# Designing a minibinder against a DUF2507 protein

The target is a DUF2507 domain-containing protein from Bacillus coahuilensis, or possibly one domain of it: MTLKKSSEANEHLHIESSSSFGYELIRDFIMPELLGKHTPELLYWMGKHVARKFPLATFEEVAEFFKEANWGELQIVEDRRSFKIYQLSGPIVERRLQMYSEPSFKLEAGFLAEQYQQHHSVLTECFEQIKKRSEQIHFTVQWDKHDTI

The starting design is an 80-residue helical minibinder: MRRTARREELLRELRRRIGRNAPRGAEVLEVMIEFFARQMVELYADDFESPEEAEAYYDEVADELIEFILEAYDEYEASR

Predicted starting complex, target first:
Amino acid sequence: MTLKKSSEANEHLHIESSSSFGYELIRDFIMPELLGKHTPELLYWMGKHVARKFPLATFEEVAEFFKEANWGELQIVEDRRSFKIYQLSGPIVERRLQMYSEPSFKLEAGFLAEQYQQHHSVLTECFEQIKKRSEQIHFTVQWDKHDTI
Amino acid sequence: MRRTARREELLRELRRRIGRNAPRGAEVLEVMIEFFARQMVELYADDFESPEEAEAYYDEVADELIEFILEAYDEYEASR
């Protein structure tokens, strides 16, 4: 793999947080250049891998992880028997929505799906919806209690 | 995957640059980098003539990505 010159990468940086810089280089610059349309699928699986490395049990732990990983501010919007909806917001989210035409949040979606799946032992998926006007992301974590694993 | 001495040095530098302001950020980046390198090996699996060649490619991808991130960060810091 041959990476582009560092000066071109520097033009994509507008964040003062070092961790956000690394994420943007990988998921918003390098992966789209190498994988094109396959980037979101790989990010989703990558997010699941992160969750397996850092298993979490409670919403408070998950929200704190989002802060510590500099992914943004996470809140529960809906909590039902067969799904949950989270809202992701904050400066990092706003910046990515302003900087890129189609930023992917599949990394976070895969993480959330796997956290629920590994904690509850049911097949779980997560879908994101970008709310551009409010600069928020909604994640729908959905499971079927009959799909035990 | 076994980490080389070079990889360990690069990861230590990455953690030093990033971890103070986002305690989990460097750890997540490490997982992302290693997972990405593994996926790149799988993508080009038919091109390798031996397990050793695949391992060398994995190390190349992972090390180059870390070097790229560190270099870009240094240029940003120097431009402030």
């Amino acid at each position: 793999m041959t990476l582009k010159k560092s000066s071109e990468a520097n033009e994509h940086l507008h964040i003062e947080s070092s961790s956000s810089f690394g994420y943007e280089l990988i998921r918003d610059f390098i992966m789209p250049e190498l994988l094109g349309k396959h980037t979101p699928e790989l990010l989703y699986w990558m997010g699941k891998h992160v969750a397996r490395k850092f298993p979490l049990a409670t919403f408070e732990e998950v929200a704190e992880f989002f802060k510590e990983a500099n992914w943004g501010e996470l809140q529960i919007v809906e909590d039902r028997r067969s799904f949950k909806i989270y809202q992701l917001s904050g400066p990092i989210v706003e910046r990515r929505l302003q900087m890129y035409s189609e930023p992917s949040f599949k990394l976070e979606a895969g993480f959330l799906a796997e956290q629920y799946q590994q904690h509850h032992s049911v097949l779980t998926e997560c879908f994101e919806q970008i709310k551009k006007r409010s600069e928020q992301i909604h994640f729908t974590v959905q499971w079927d209690k009959h799909d035990t694993i | 995957m076994r980490r080389t001495a070079r990889r360990e040095e690069l990861l230590r530098e990455l953690r030093r640059r990033i971890g103070r302001n986002a305690p989990r950020g460097a750890e997540v980046l490490e997982v992302m980098i290693e997972f990405f390198a593994r996926q790149m090996v799988e993508l080009y699996a038919d091109d390798f003539e031996s397990p050793e060649e695949a391992e060398a490619y994995y190390d190349e991808v992972a090390d180059e990505l870390i070097e790229f991130i560190l270099e870009a960060y240094d240029e940003y810091e120097a431009s402030r």

The site is a largely hydrophobic surface on the target's helices, including Phe21, Tyr23, Leu25, Ile26, Trp45, Met46, Val50 and Phe65. The binder lays helix 2 across it, with helix 3 alongside reaching the target's N-terminal segment and the end of helix 1 near the target's Ser18. All structures and outcomes here are model predictions, and none has been measured.

## Contacts with the target's N-terminal region

Leucine in place of the binder's Phe68 is a probable improvement. The phenylalanine packs against the target's Leu3 to Ser6, Ala9, Leu25 and Ile30, whereas leucine only grazes Leu25 and Ile30. The binder's Glu75 also loses its hydrogen bonds to the target's Ser6 and Ser7, while its Tyr76 gains the target's Phe21. The smaller side chain may let helix 3 settle differently, though the contacts alone do not explain the gain. Leu68 is carried forward.

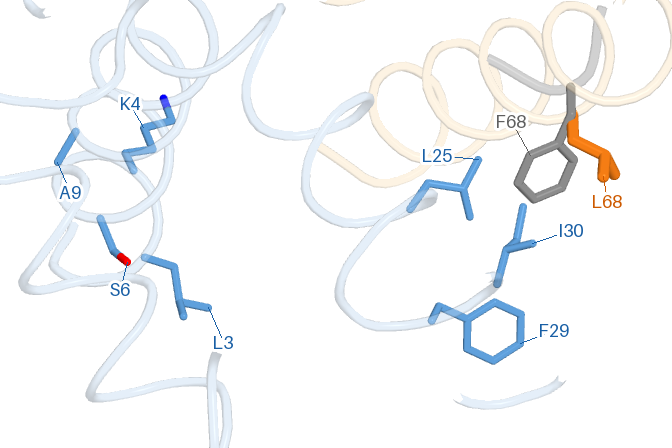
Leucine (orange) in place of Phe68 (gray), with target residues in blue, including Leu3, Leu25 and Ile30. Only one of the repeated predictions is pictured each time, with dashes for its possible hydrogen bonds; the text goes by what most predictions agree on, which may be fewer bonds.

With leucine in place of Ile18, the binder is expected to underperform the best design so far. Isoleucine packs on the target's Ser19, while leucine makes only glancing contact with Ser18 and Ser19. The two are equally large and hydrophobic, so the position of the branch probably matters. Ile18 stays.

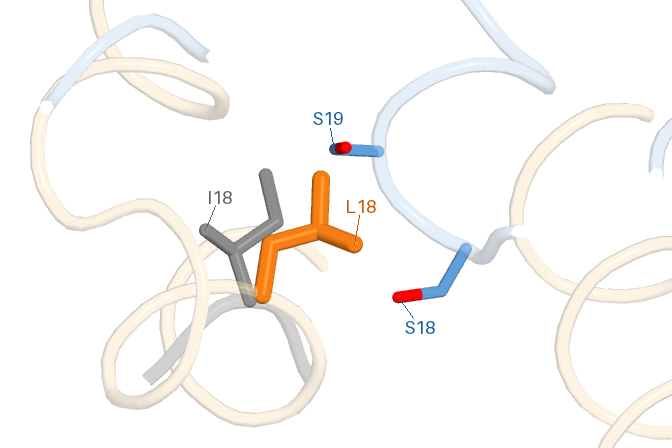
Leucine in place of Ile18, overlaid beside the target's Ser18 and Ser19.

## Helix 2 and the adjoining face of helix 3

As a result of tryptophan in place of Leu29, predicted affinity falls sharply. Leucine lies against the target's Gly22 and Tyr23, and with tryptophan the model cannot place the binder reliably. A glycine leaves a shallow hollow on a helix, and this one probably cannot take an indole ring.

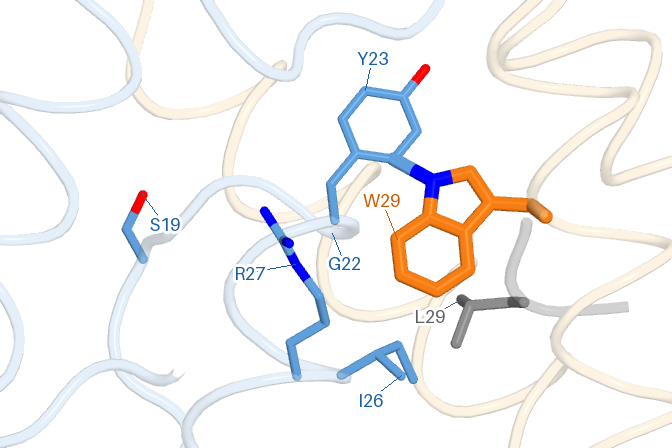
Tryptophan in place of Leu29, near the target's Gly22, Tyr23 and Ile26.

Predicted binding with glycine in place of Gln39 worsens. Glutamine packs on the target's Leu42, and glycine makes no lasting contact. The binder's Phe35 also loses the target's Trp45, its Tyr73 loses a hydrogen bond to Ser18, and its Tyr76 moves from Phe21 to Ser17. Besides removing a side chain, glycine may loosen helix 2.

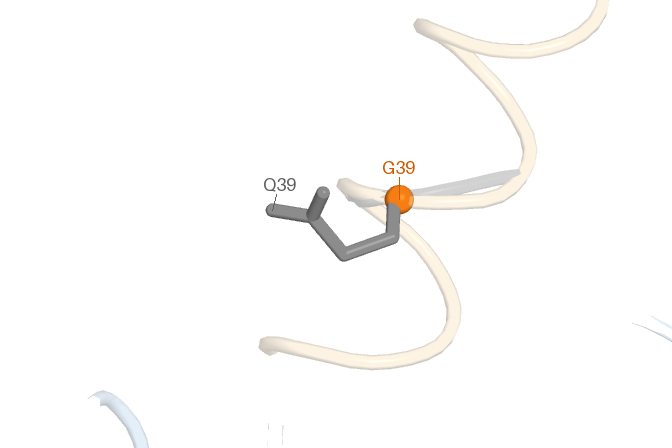
Glycine in place of Gln39, overlaid, with no target residue near enough to draw.

Isoleucine in place of Ala72 is a probable impairment. Alanine just brushes the target's Leu25, while isoleucine packs on both Phe21 and Leu25. However, the binder's Tyr73 loses its hydrogen bond to the target's Ser18 backbone, and its Tyr76 leaves Phe21. The added bulk seems to win local contact at its neighbors' expense.

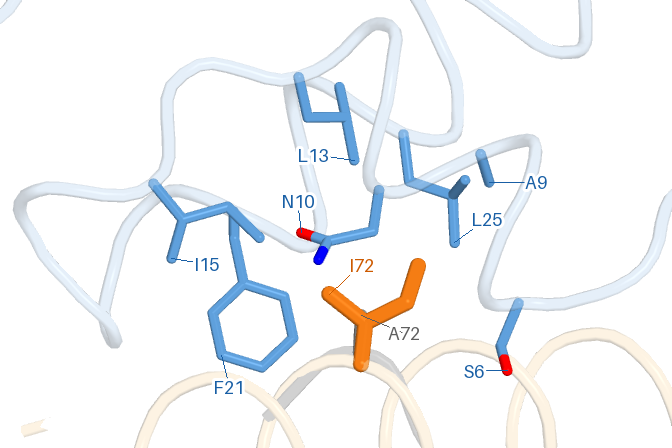
Isoleucine in place of Ala72, overlaid near the target's Phe21 and Leu25.

A variant with leucine in place of Gly25, serine in place of Phe35 and tyrosine in place of Leu65 is expected to trail the best design so far by a wide margin. No reliable binding mode emerges. Serine removes a ring that packs on the target's Trp45, Met46 and His49. The other substitutions add bulk where glycine skims the target's Tyr23, Glu68 and Ala69 and leucine meets its Ile26. Any of them could be responsible.

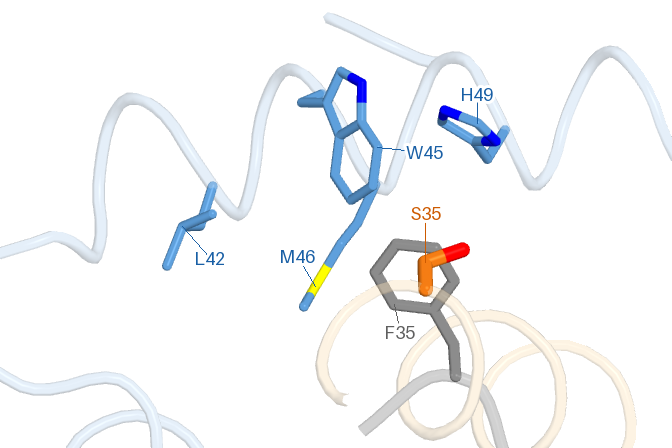
Serine in place of Phe35, near the target's Trp45, Met46 and His49.

As a result of alanine in place of Phe35, serine in place of Leu65 and methionine in place of Ile69, computed affinity drops steeply. Alanine keeps the target's Trp45 and His49 but loses Met46, serine leaves Ile26 and scarcely reaches Leu34, and methionine keeps Ile26 but trades Gly22 and Leu25 for Met31. The whole binder shifts, pulling its Val28 and Met32 off the target's Tyr23. Lost hydrophobic bulk is a plausible cause, though no single substitution can be blamed.

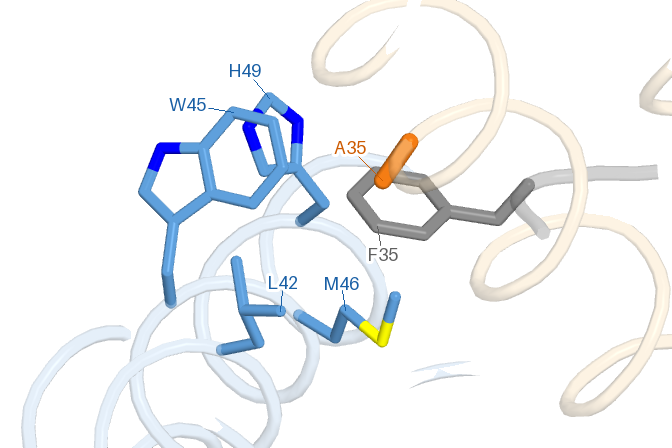
Alanine in place of Phe35, beside the target's Leu42, Trp45, Met46 and His49.

Modelled binding with glycine in place of Leu29, asparagine in place of Phe35 and arginine in place of Tyr76 worsens greatly. The binder's position becomes uncertain. The original side chains cover the target's Gly22 and Tyr23, its Trp45, Met46 and His49, and its Phe21, respectively. The variant thus strips nonpolar packing from separate patches at once, and their shares in the loss are unknown.

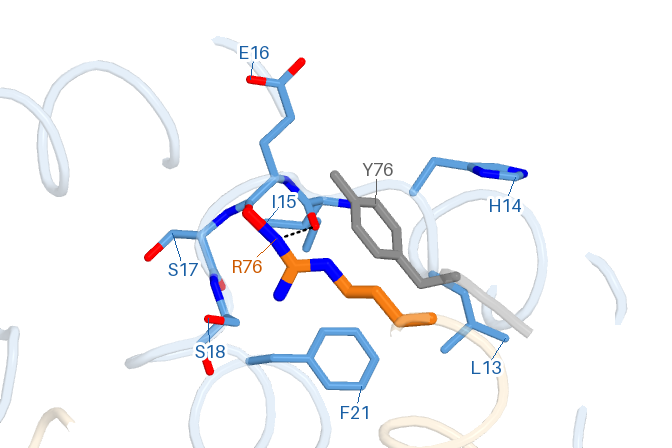
Arginine in place of Tyr76, near the target's Ile15, Ser17 and Phe21.

Serine in place of Leu29, on its own, is a probable severe impairment. Without leucine against the target's Gly22 and Tyr23, the model again finds no dependable placement. A small polar side chain fails here as a large aromatic one does, which suggests that the hollow needs a hydrophobic residue of about leucine's size.

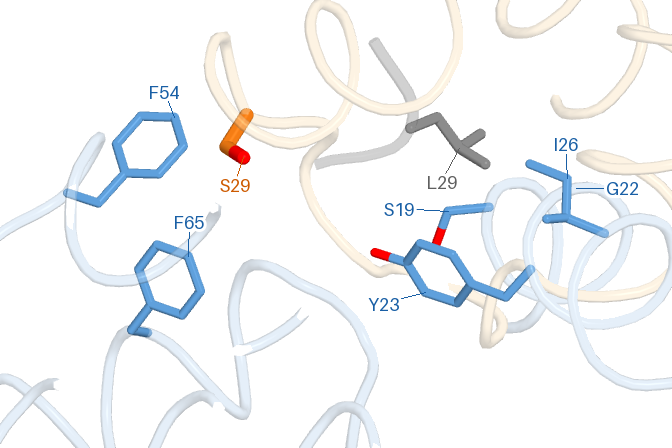
Serine in place of Leu29, laid onto the earlier pose near the target's Gly22 and Tyr23.

## The C-terminal part of helix 3 and the start of helix 2

With arginine in place of Glu75, the binder is expected to outbind the best design so far. Glutamate has no stable target contact by this stage, and arginine only lightly touches the target's Asn10, which explains little. A positive charge may suit the target's nearby Glu11 better, although no salt bridge appears. Arg75 is carried forward.

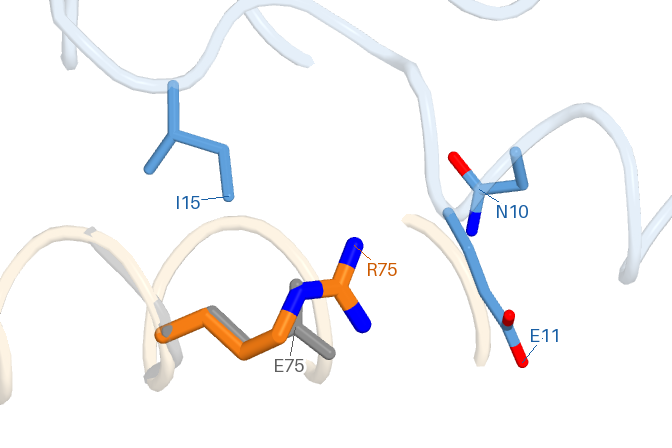
Arginine in place of Glu75, overlaid near the target's Asn10, Glu11 and Ile15.

As a result of tyrosine in place of Val28, methionine in place of Leu43 and lysine in place of Tyr76, predicted affinity decreases greatly. The model cannot settle on a complex. Valine nestles among the target's Tyr23, Val50, Phe65 and Trp71, where tyrosine may not fit. However, Tyr76 also packs on the target's Ile15 and Phe21, and Leu43 grazes its Leu35, so the cause is not isolated.

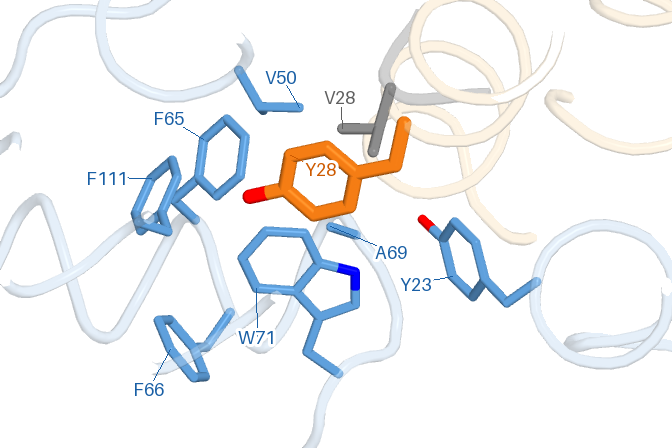
Tyrosine in place of Val28, laid onto the earlier pose among the target's Tyr23, Val50, Phe65 and Trp71.

Predicted binding with alanine in place of Gly25, glutamate in place of Pro51 and histidine in place of Tyr73 improves. Where glycine only skims the surface, alanine packs on the target's Ala69 and makes a backbone hydrogen bond with its Glu68. Histidine gives up tyrosine's contact with the target's Phe21 but hydrogen bonds to Ser18. Position 51 has no steady target contact either way. Alanine may also steady helix 2, but the credit cannot be divided, and all three substitutions are carried forward.

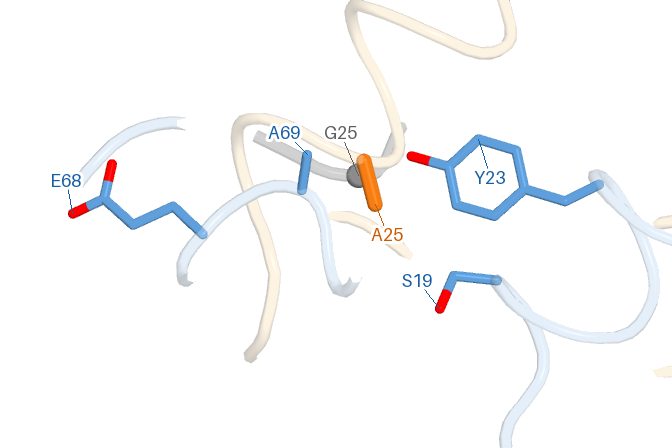
Alanine in place of Gly25, beside the target's Tyr23, Glu68 and Ala69.

## Along helix 2 and the middle of helix 3

Glutamate in place of Met40 is a probable major impairment. Methionine packs on the target's Leu34, a contact that glutamate does not keep. Some packing forms elsewhere, but the binder's Val28 and Met32 lose the target's Tyr23, and its Leu29 loses Gly22. A charge beside this hydrophobic patch seems to disturb the seating of the whole helix.

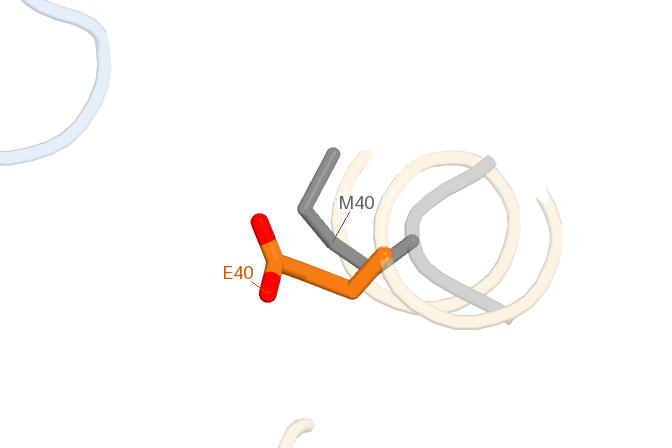
Glutamate in place of Met40, overlaid, with no target residue within drawing range.

With glutamate in place of Asp63, the binder is expected to fall short of the best design so far. Neither side chain keeps contact with the target and the charge is unchanged, so the contacts offer no explanation.

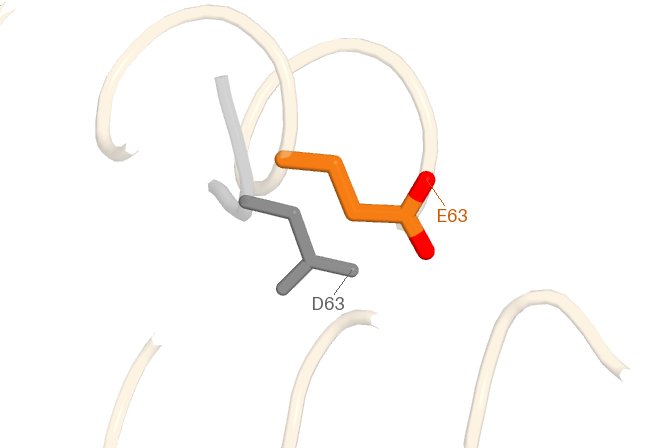
Glutamate in place of Asp63, with no target residue close enough to show.

With arginine in place of Glu60, computed affinity holds about level. Glutamate brushes the target's Met1, and arginine its Leu3. This position seems too peripheral for a charge reversal to matter, and Glu60 stays.

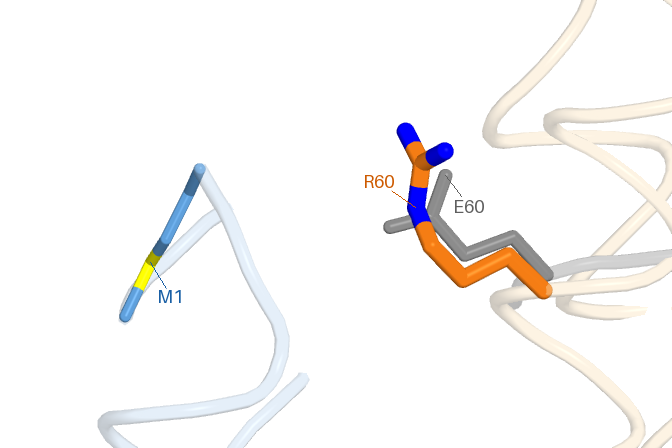
Arginine in place of Glu60, near the target's Met1.

Modelled binding with serine in place of Glu27, phenylalanine in place of Leu29 and phenylalanine in place of Tyr44 worsens sharply. The original residues pack on the target's Phe54, its Gly22 and Tyr23, and its Met1, respectively, and the variant has no trustworthy placement. Crowding at position 29 would match the tryptophan result, but the other substitutions may contribute.

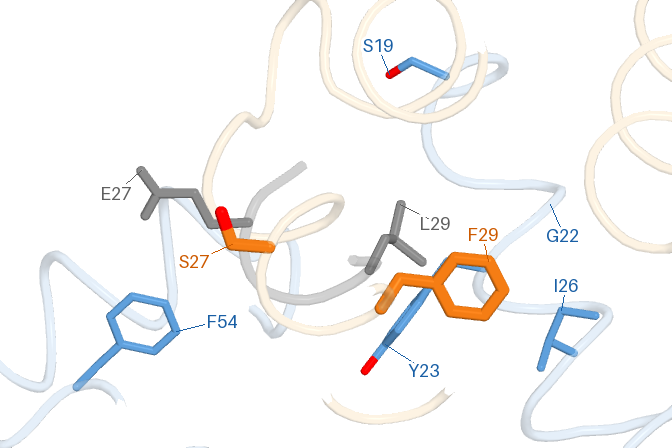
Phenylalanine in place of Leu29 and serine in place of Glu27, near the target's Gly22, Tyr23 and Phe54.

## What the target wants from a binder

The best design overall carries Ala25, Glu51, Leu68, His73 and Arg75. It is predicted to bind far better than the starting design, with a confidently modelled interface.

Its sequence is: MRRTARREELLRELRRRIGRNAPRAAEVLEVMIEFFARQMVELYADDFESEEEAEAYYDEVADELIELILEAHDRYEASR

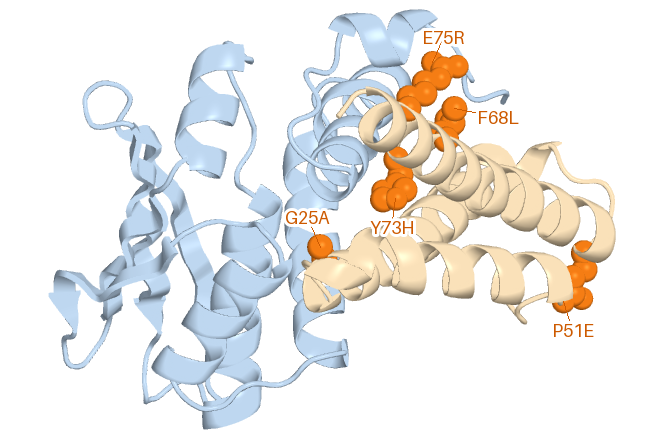
The final complex, with the target pale blue, the binder pale orange and side chains that differ from the start as orange spheres.

The predictions favor a closely fitted hydrophobic face on helix 2. The clearest preferences are for leucine at 29, against the target's Gly22 and Tyr23, and methionine over glutamate at 40, against its Leu34. The binder's Val28, Val31, Met32, Phe35 and Phe36 complete this face. Compact valine in the aromatic pocket and a ring at 35 appear well suited, although both are only changed in combination.

Around that core, the predictions favor isoleucine at 18, glutamine over glycine at 39, leucine over phenylalanine at 68, alanine over isoleucine at 72 and arginine at 75. Ala25, Glu51 and His73 are supported as a set. Polar contacts tie down the edges, with the binder's Arg24 forming a salt bridge to the target's Glu68 and its His73 hydrogen bonding to Ser18.

The predictions argue against oversized side chains in shallow hollows, and against small polar or charged ones on the hydrophobic face. Extra contact at one position can come with losses at its neighbors, so each substitution is best judged by how the whole binder sits.